The target is a sugar-non-specific nuclease inhibitor NuiA-like protein from Rufibacter.

Target sequence: MVLPAKHFFIVIENIESYMDTPNADKEQIMVKLEELTKDLYFISESDYPLEPITVAVDKSGDLSYEELRSIAGQAADASVEVVELTYFLRNMVKVPPETDPKQRETAFRFQTLQDFMLKSLSDVKVYRIGKVEIIALALGIAPSSECIGFKTKVIET

Starting binder sequence: MEELKEFLKELMELYPEELEKVEGLSKEEYYEVFYEMIMKYISENENPDYVLFYDARKVIEKELVQ

Predicted complex (target, then binder):
Amino acid sequence: MVLPAKHFFIVIENIESYMDTPNADKEQIMVKLEELTKDLYFISESDYPLEPITVAVDKSGDLSYEELRSIAGQAADASVEVVELTYFLRNMVKVPPETDPKQRETAFRFQTLQDFMLKSLSDVKVYRIGKVEIIALALGIAPSSECIGFKTKVIET
Amino acid sequence: MEELKEFLKELMELYPEELEKVEGLSKEEYYEVFYEMIMKYISENENPDYVLFYDARKVIEKELVQ
């Protein structure tokens, strides 16, 4: 189908028909995270998908290292390293200008994910659990007080 | 919503030569022109609003399906 240039102005005037109805609760955040992480892989020695997760927390909102290790499926004494989301994603968001279109698109998706999590959640942290085969839990606190974010696996030898 | 409309209008004002290119294109070619306009805007903006730009791309993608 061939479209006239002015068609885009019609799309702008009717933009609500192209957008999902927003809901400002945890379900909206999860729907967006599912969108932003779909078919997205964290690049390390082996690439693993990002999987959106929610973690119920008690009234204090705190997650113990024991709970984090359990969620990650790691040993009870696995190491836990805490880093900032921007540090964790530092190599995913960088793209040299001459990079092919797929790598450029992947970096844009990670930049969008990072921006979304930092704007939508408070106290965003990445818990890197284990050694060599690291389970990374990137979690922040939603306005509903649940912990929301993503899980992935990172291979570092 | 109003931020997305304003962004899309601003994009159209900044790159009028690109708008001339979309005349007579297929829907898929149309998407590629707007994708490149958005990516160009991001490269020229010091503090891009990546979520806003993602939403703009999704609007165009949904137009292609219709």
């Amino acid at each position: 189908m061939v479209l006239p240039a002015k068609h885009f102005f019609i799309v702008i005037e009717n933009i609500e028909s192209y957008m999902d109805t927003p809901n400002a609760d945890k379900e909206q955040i999860m729907v967006k995270l599912e969108e932003l992480t779909k078919d997205l892989y964290f690049i390390s020695e082996s690439d693993y998908p990002l999987e959106p997760i929610t973690v119920a927390v008690d009234k204090s909102g705190d997650l113990s290292y024991e709970e984090l290790r359990s969620i990650a499926g790691q040993a009870a004494d696995a190491s836990v390293e805490v880093v900032e989301l921007t540090y964790f994603l530092r190599n995913m968001v960088k793209v040299p200008p001459e990079t092919d279109p797929k790598q450029r698109e992947t970096a844009f998706r990670f930049q969008t994910l990072q921006d979304f999590m930092l704007k939508s959640l408070s106290d965003v942290k990445v818990y890197r659990i284990g050694k060599v085969e690291i389970i990374a839990l990137a979690l922040g606190i939603a306005p509903s007080s649940e912990c929301i974010g993503f899980k992935t696996k990172v291979i570092e030898t | 919503m109003e931020e997305l409309k304003e962004f899309l209008k601003e994009l159209m004002e900044l790159y009028p030569e690109e708008l001339e290119k979309v005349e007579g294109l297929s829907k898929e070619e149309y998407y590629e022109v707007f994708y490149e306009m958005i990516m160009k805007y991001i490269s020229e903006n010091e503090n891009p609003d990546y979520v806003l730009f993602y939403d703009a791309r999704k609007v165009i993608e949904k137009e292609l399906v219709q």

All structures and binding effects described here are predicted by computation, and none has been measured in a laboratory.

What happens when the binder has glutamate in place of Ile60 and leucine in place of Glu63? Predicted binding is reduced relative to the parent, the best design so far, here the starting sequence. Ile60 originally rests against target Phe8, while Glu63 hydrogen-bonds to target His7 and Tyr18. The variant cannot be placed reliably, but a charge beside an aromatic ring and the loss of those bonds are both plausible costs.

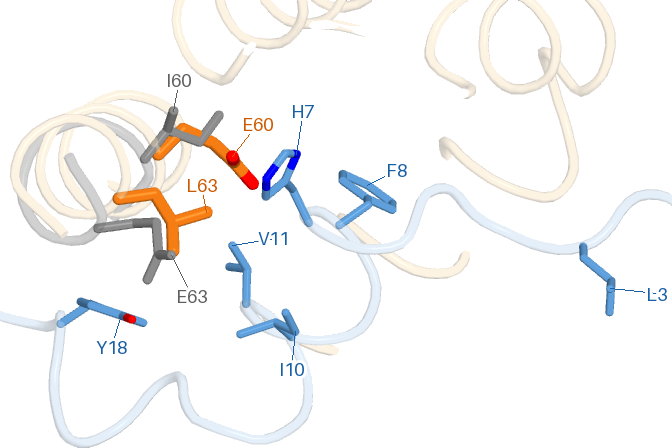
Binder Glu60 and Leu63 near target His7, Phe8 and Tyr18, with old side chains gray, new ones orange and target residues blue. Here and below, any dashes link polar atoms that lie close in one sampled model; the discussion ignores those that don't recur across predictions.

How does the binder fare with isoleucine in place of Leu4 and arginine in place of Tyr50? Its predicted binding is reduced. In the parent, Leu4 touches target Ile15 and Met19, and Tyr50 lies against target Phe108, Gln111 and Thr112. Arginine may replace that ring poorly, though there is no dependable pose to check.

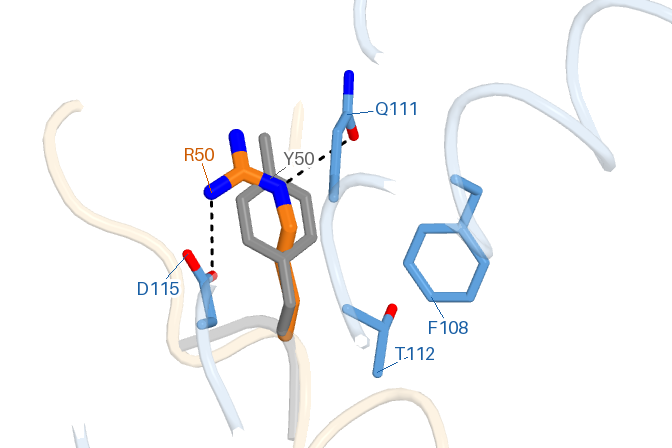
Arginine in place of binder Tyr50, near target Phe108, Gln111 and Thr112.

What about glutamate in place of Ser43 and phenylalanine in place of Tyr54? Predicted binding is essentially unchanged, so the parent stays. Binder Glu43 only grazes target Arg104. Phe54 loses tyrosine's contact with target Lys32 but still meets Leu36, Phe108 and Thr112, suggesting that the ring matters more than its hydroxyl.

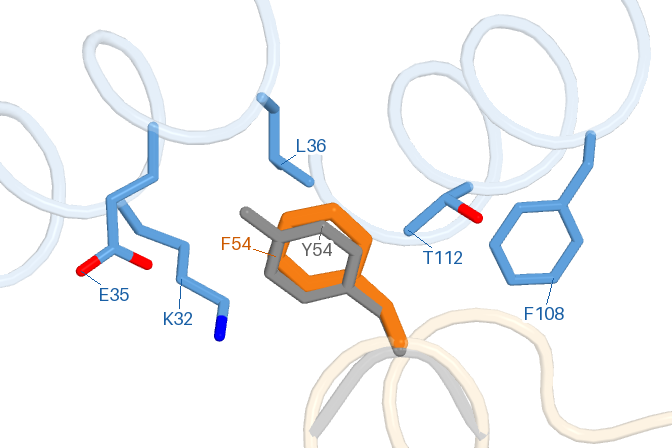
Phenylalanine in place of binder Tyr54, near target Lys32, Leu36 and Phe108.

What follows from tyrosine in place of Leu25 and serine in place of Glu63? Predicted binding is about the same, and neither change is kept. The binder shifts, and its loop loses a backbone hydrogen bond to target Leu3. Ser63 bonds to target Asn14 instead of His7 and Tyr18, while binder Asp55 takes up Tyr18, perhaps compensating.

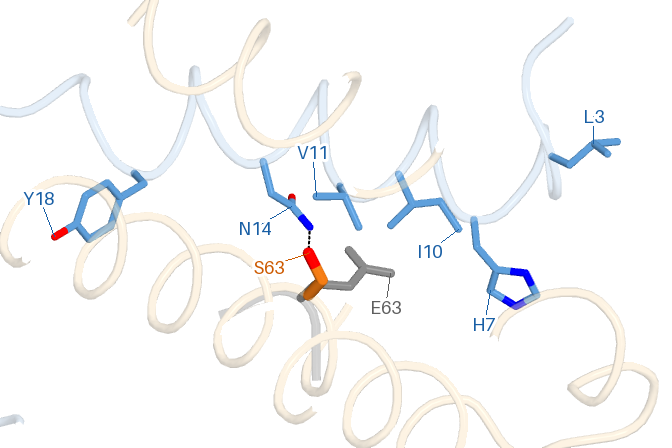
Serine in place of binder Glu63, near target His7, Asn14 and Tyr18.

Does lysine in place of Leu4, with tryptophan in place of Phe34, make a difference? The pair leaves predicted binding roughly unchanged, and the parent stands. Lys4 still touches target Ile15, trading contact with Met19 for a salt bridge to Asp20. Trp34 meets target Phe8 as the smaller ring does.

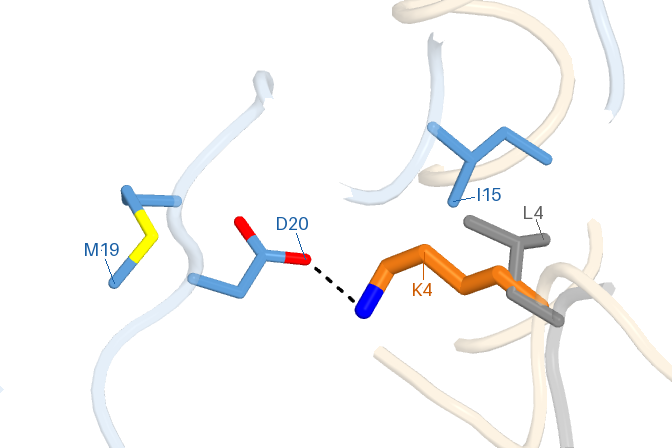
Lysine in place of binder Leu4, near target Ile15, Met19 and Asp20.

What is the effect of lysine in place of Arg57 and asparagine in place of Ile60? Predicted binding is greatly reduced. The parent's Arg57 both pairs with target Glu105 and lies against Phe108. Lysine keeps the charge but lacks the flat guanidinium group, and asparagine puts a polar amide where isoleucine meets target Phe8. Either could matter, since the variant has no trustworthy pose to separate them.

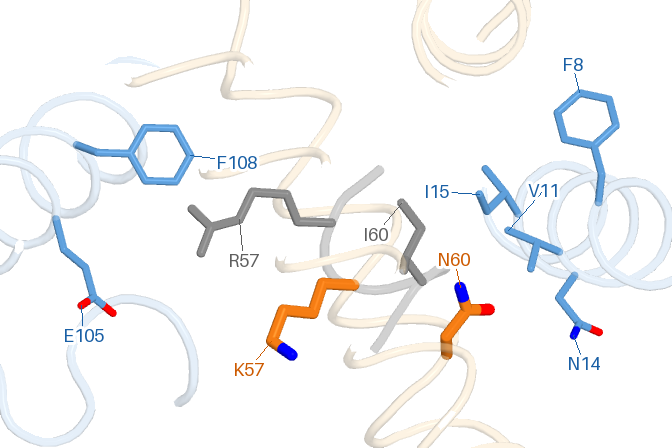
Binder Lys57 and Asn60, with target Phe8, Glu105 and Phe108.

How do lysine in place of Phe53 and alanine in place of Asp55 perform? Predicted binding is sharply reduced. The changes remove a ring touching target Phe108 and a salt bridge to target Lys32. Both losses are plausible causes, although the new arrangement is uncertain.

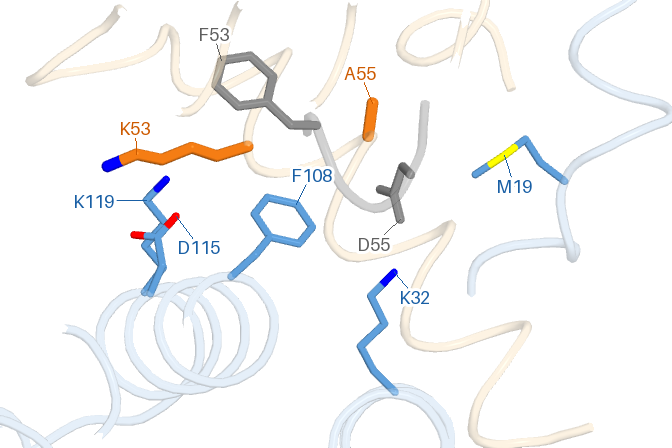
Binder Lys53 and Ala55 laid onto the parent's pose, with target Met19, Lys32 and Phe108.

What comes of alanine in place of Ile42 and leucine in place of Ile60? Predicted binding is greatly improved, and this variant becomes the parent. Ala42 gives up isoleucine's contact with target Phe108, which binder Ile38 now reaches. Leu60 keeps a hydrophobic contact with target Phe8 using a differently branched side chain. Binder Tyr31 and Tyr35 gain contacts with target Glu105 and Arg104, respectively, while others with target Leu3 and Ala5 disappear. The helices may settle better, but neither change can be credited alone.

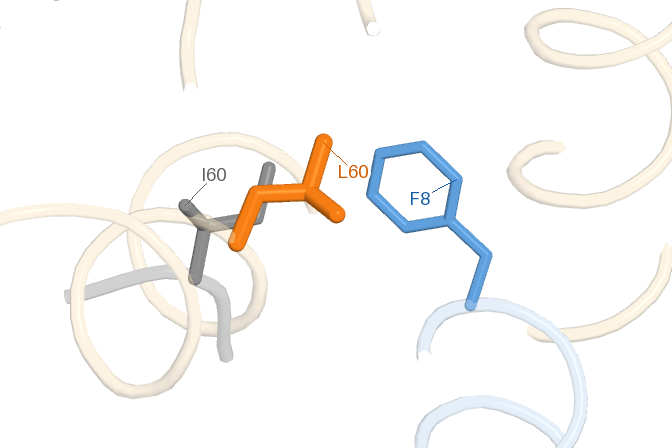
Leucine in place of binder Ile60, beside target Phe8.

What happens with serine in place of Met1 and leucine in place of Tyr35? Predicted binding is improved, and both changes are carried forward. Where Tyr35 leans on target Arg104, Leu35 fits among Pro101, Arg104, Glu105 and Phe108. Leucine probably suits these rings and the carbon stems of the charged residues. That may outweigh losing methionine's contacts with target Ile15, Glu16 and Met19, of which Ser1 brushes only the first.

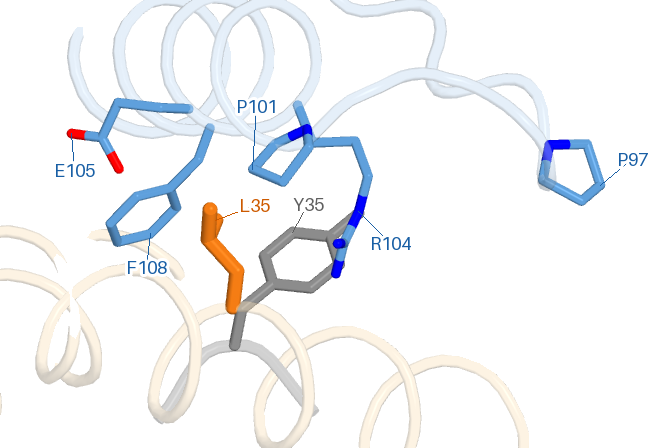
Leucine in place of binder Tyr35, near target Pro101, Arg104, Glu105 and Phe108.

How does this parent respond to lysine in place of Glu20 and glutamate in place of Arg57? Predicted binding is greatly reduced. Binder Glu20 has only marginal contact with target Val2 and Leu3 to lose. Glu57 forfeits both the salt bridge to target Glu105 and the contact with Phe108, making that charge reversal the likelier cause.

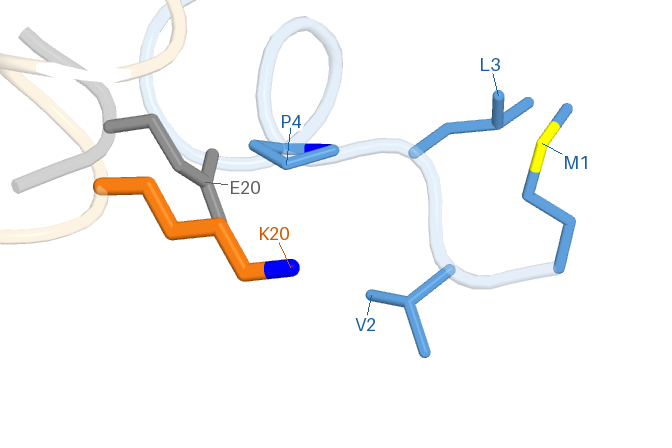
Lysine in place of binder Glu20, near target Val2 and Leu3.

What about valine in place of Ser1 and arginine in place of Lys5? The result is a large reduction in predicted binding. Val1 gains contact with target Glu16 and Met19. Arg5 retains lysine's contacts with target Ile12, Ile15 and Glu16 and adds a hydrogen bond to the Ile12 backbone. These contacts do not explain the result.

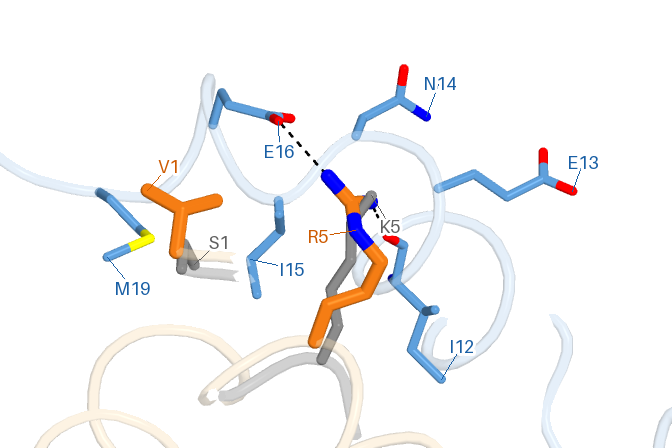
Binder Val1 and Arg5, with target Ile12, Ile15, Glu16 and Met19.

Where do lysine in place of Leu35 and serine in place of Arg57 lead? Predicted binding is strongly reduced. Lys35 forms a salt bridge with target Glu105 but loses leucine's broad packing, and Ser57 makes no lasting contact. Binder Ile38 and Tyr54 also leave target Phe108. The relocated salt bridge apparently cannot make up for uncovering that ring.

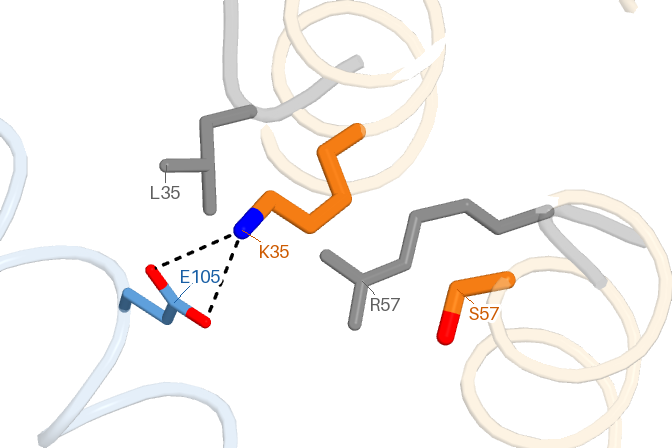
Binder Lys35 and Ser57 near target Glu105, with the parent laid onto the new pose.

What if the binder has arginine in place of Leu35 and aspartate in place of Glu36? Predicted binding is greatly reduced. Neither new residue holds a target contact, the pose shifts, and binder Ile38 leaves target Phe108. Since binder Glu36 only skims target Arg104 in the parent, losing leucine's packing is probably the greater cost.

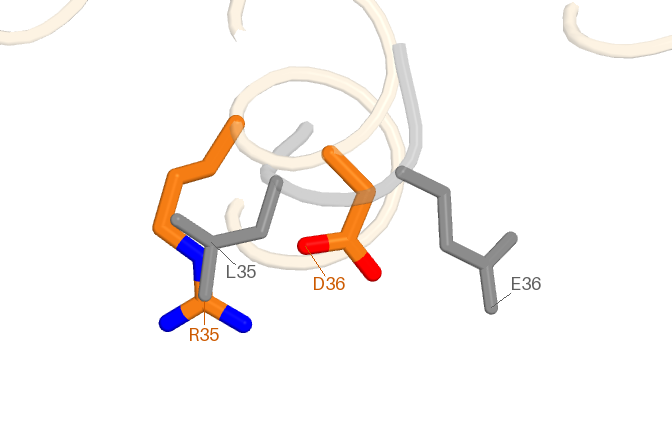
Binder Arg35 and Asp36, with the parent laid onto the new pose.

How do isoleucine in place of Arg57 and leucine in place of Glu63 compare with the parent? They leave predicted binding much reduced. Ile57 still touches target Phe108, and Leu63 extends its contacts from target Val11 to His7 and Tyr18. The salt bridge to target Glu105 is gone, however, suggesting that hydrophobic contact alone does not replace arginine.

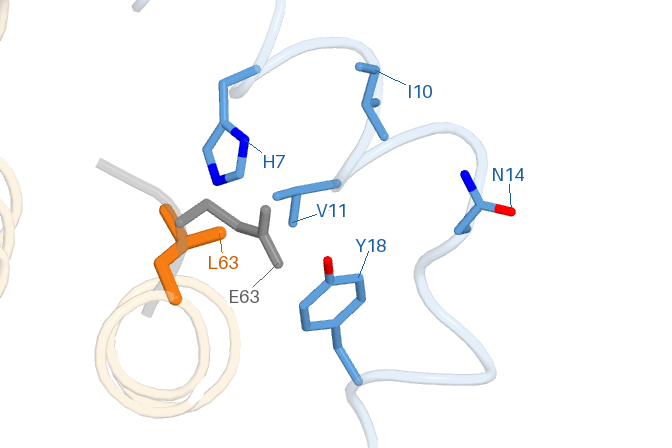
Leucine in place of binder Glu63, near target His7, Val11 and Tyr18.

What results from leucine in place of Val51 and glutamine in place of Tyr54? Predicted binding is sharply reduced. Leu51 keeps target Asp115 and Phe116 and adds Lys119. Gln54 retains only target Thr112, losing tyrosine's hydrogen bond to Glu35 and its contacts with Leu36 and Phe108. Given the earlier tolerance of phenylalanine, the missing ring is the likely cost.

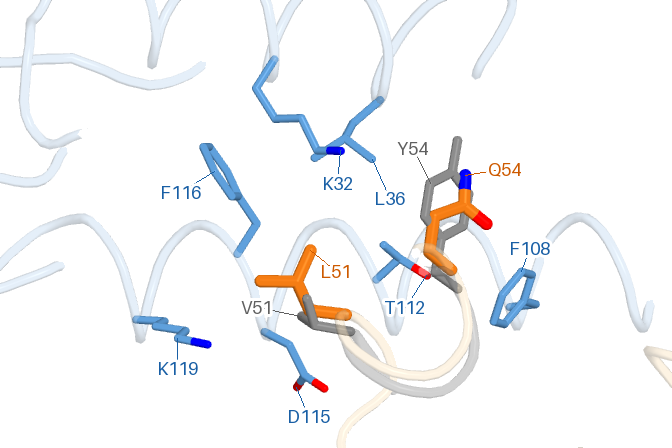
Binder Leu51 and Gln54, with target Leu36, Phe108, Thr112 and Phe116.

What do alanine in place of Met12 and tyrosine in place of Leu35 do? Predicted binding is greatly reduced. Ala12 still reaches target Phe8 and adds Phe9. The restored Tyr35 hydrogen-bonds to target Glu105 but lacks leucine's packing, again suggesting that a polar contact is a poor exchange here.

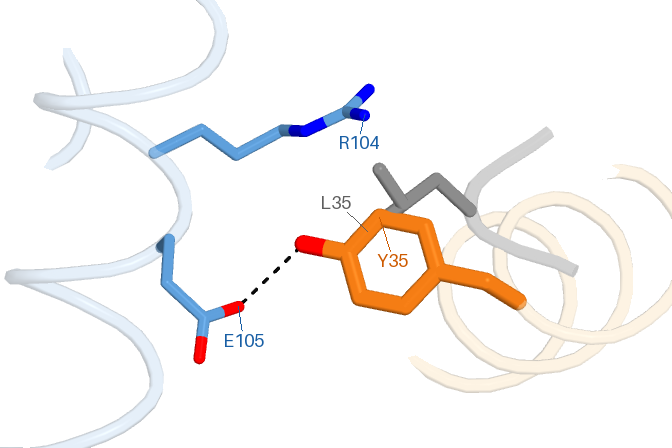
Tyrosine in place of binder Leu35 near target Arg104 and Glu105, with the parent laid onto the new pose.

How does isoleucine in place of both Leu4 and Lys5 fare? This variant's predicted binding is much reduced. Ile4 loses target Ile15, while Ile5 touches target Ile12, Ile15 and Glu16 but cannot form lysine's salt bridge. The pose shifts, and binder Leu35 parts from target Arg104 and Glu105. Adjacent beta-branched residues may also suit the helix poorly.

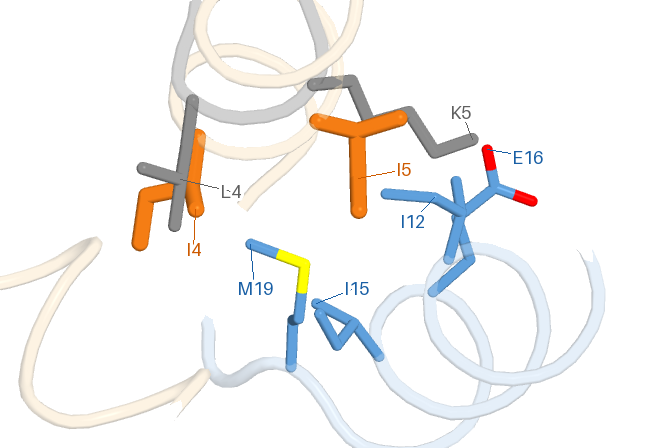
Binder Ile4 and Ile5, with target Ile12, Ile15 and Glu16.

What is the effect of arginine in place of Leu4 and leucine in place of Ile38? Predicted binding is greatly reduced. Arg4 leaves target Ile15 and scarcely reaches Tyr18 and Met19, and binder Lys5 loses Ile15 too. The tolerated Lys4 keeps that contact, so lost packing may matter more than charge. Leu38 still meets target Phe108, though its altered shape could contribute.

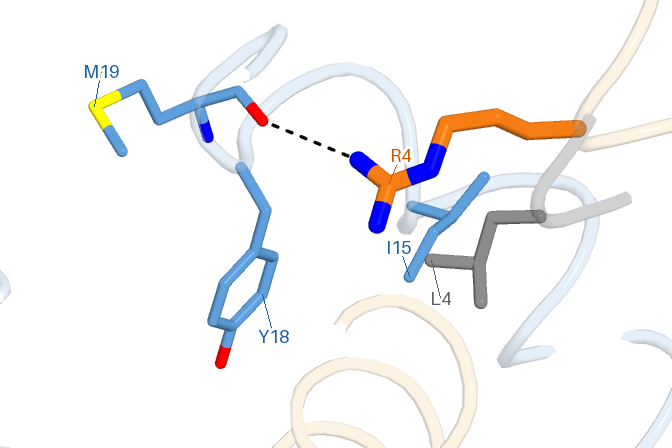
Arginine in place of binder Leu4, near target Ile15, Tyr18 and Met19.

The best design overall carries serine in place of Met1, leucine in place of Tyr35, alanine in place of Ile42 and leucine in place of Ile60. Its predicted binding is greatly improved over the start, and its interface is modelled with confidence.

Final binder sequence: SEELKEFLKELMELYPEELEKVEGLSKEEYYEVFLEMIMKYASENENPDYVLFYDARKVLEKELVQ

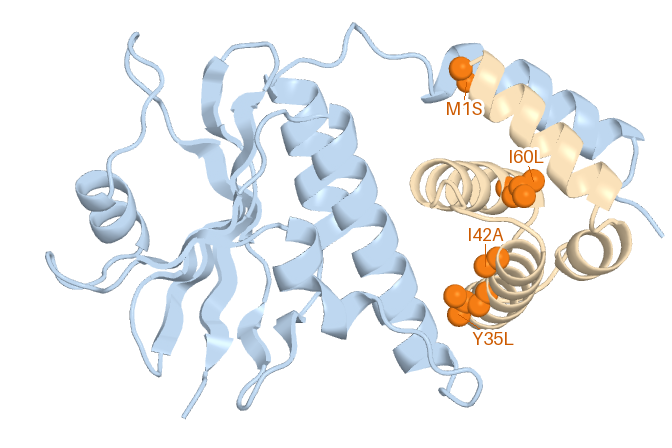
The final complex, with the target pale blue, the binder pale orange and side chains that differ from the start as orange spheres.

The predictions favor a binder that surrounds target Phe108, using aliphatic side chains at binder positions 35 and 38, aromatic rings at 50, 53 and 54, and an arginine at 57 that also pairs with target Glu105. On the target's Phe8, Ile12 and Ile15, they favor nonpolar contact from binder positions 4, 5, 8 and 12. Salt bridges from binder Lys5 to target Glu16 and from binder Asp55 to target Lys32 accompany this packing, and leucine at binder position 60 is favored together with alanine at 42.

The predictions disfavor variants that replace binder Arg57, put charged residues or tyrosine at 35, remove the ring at 54 or make position 60 polar. Because the changes come in pairs, each of these preferences is an inference, but added contacts elsewhere repeatedly fail to offset the loss of these side chains.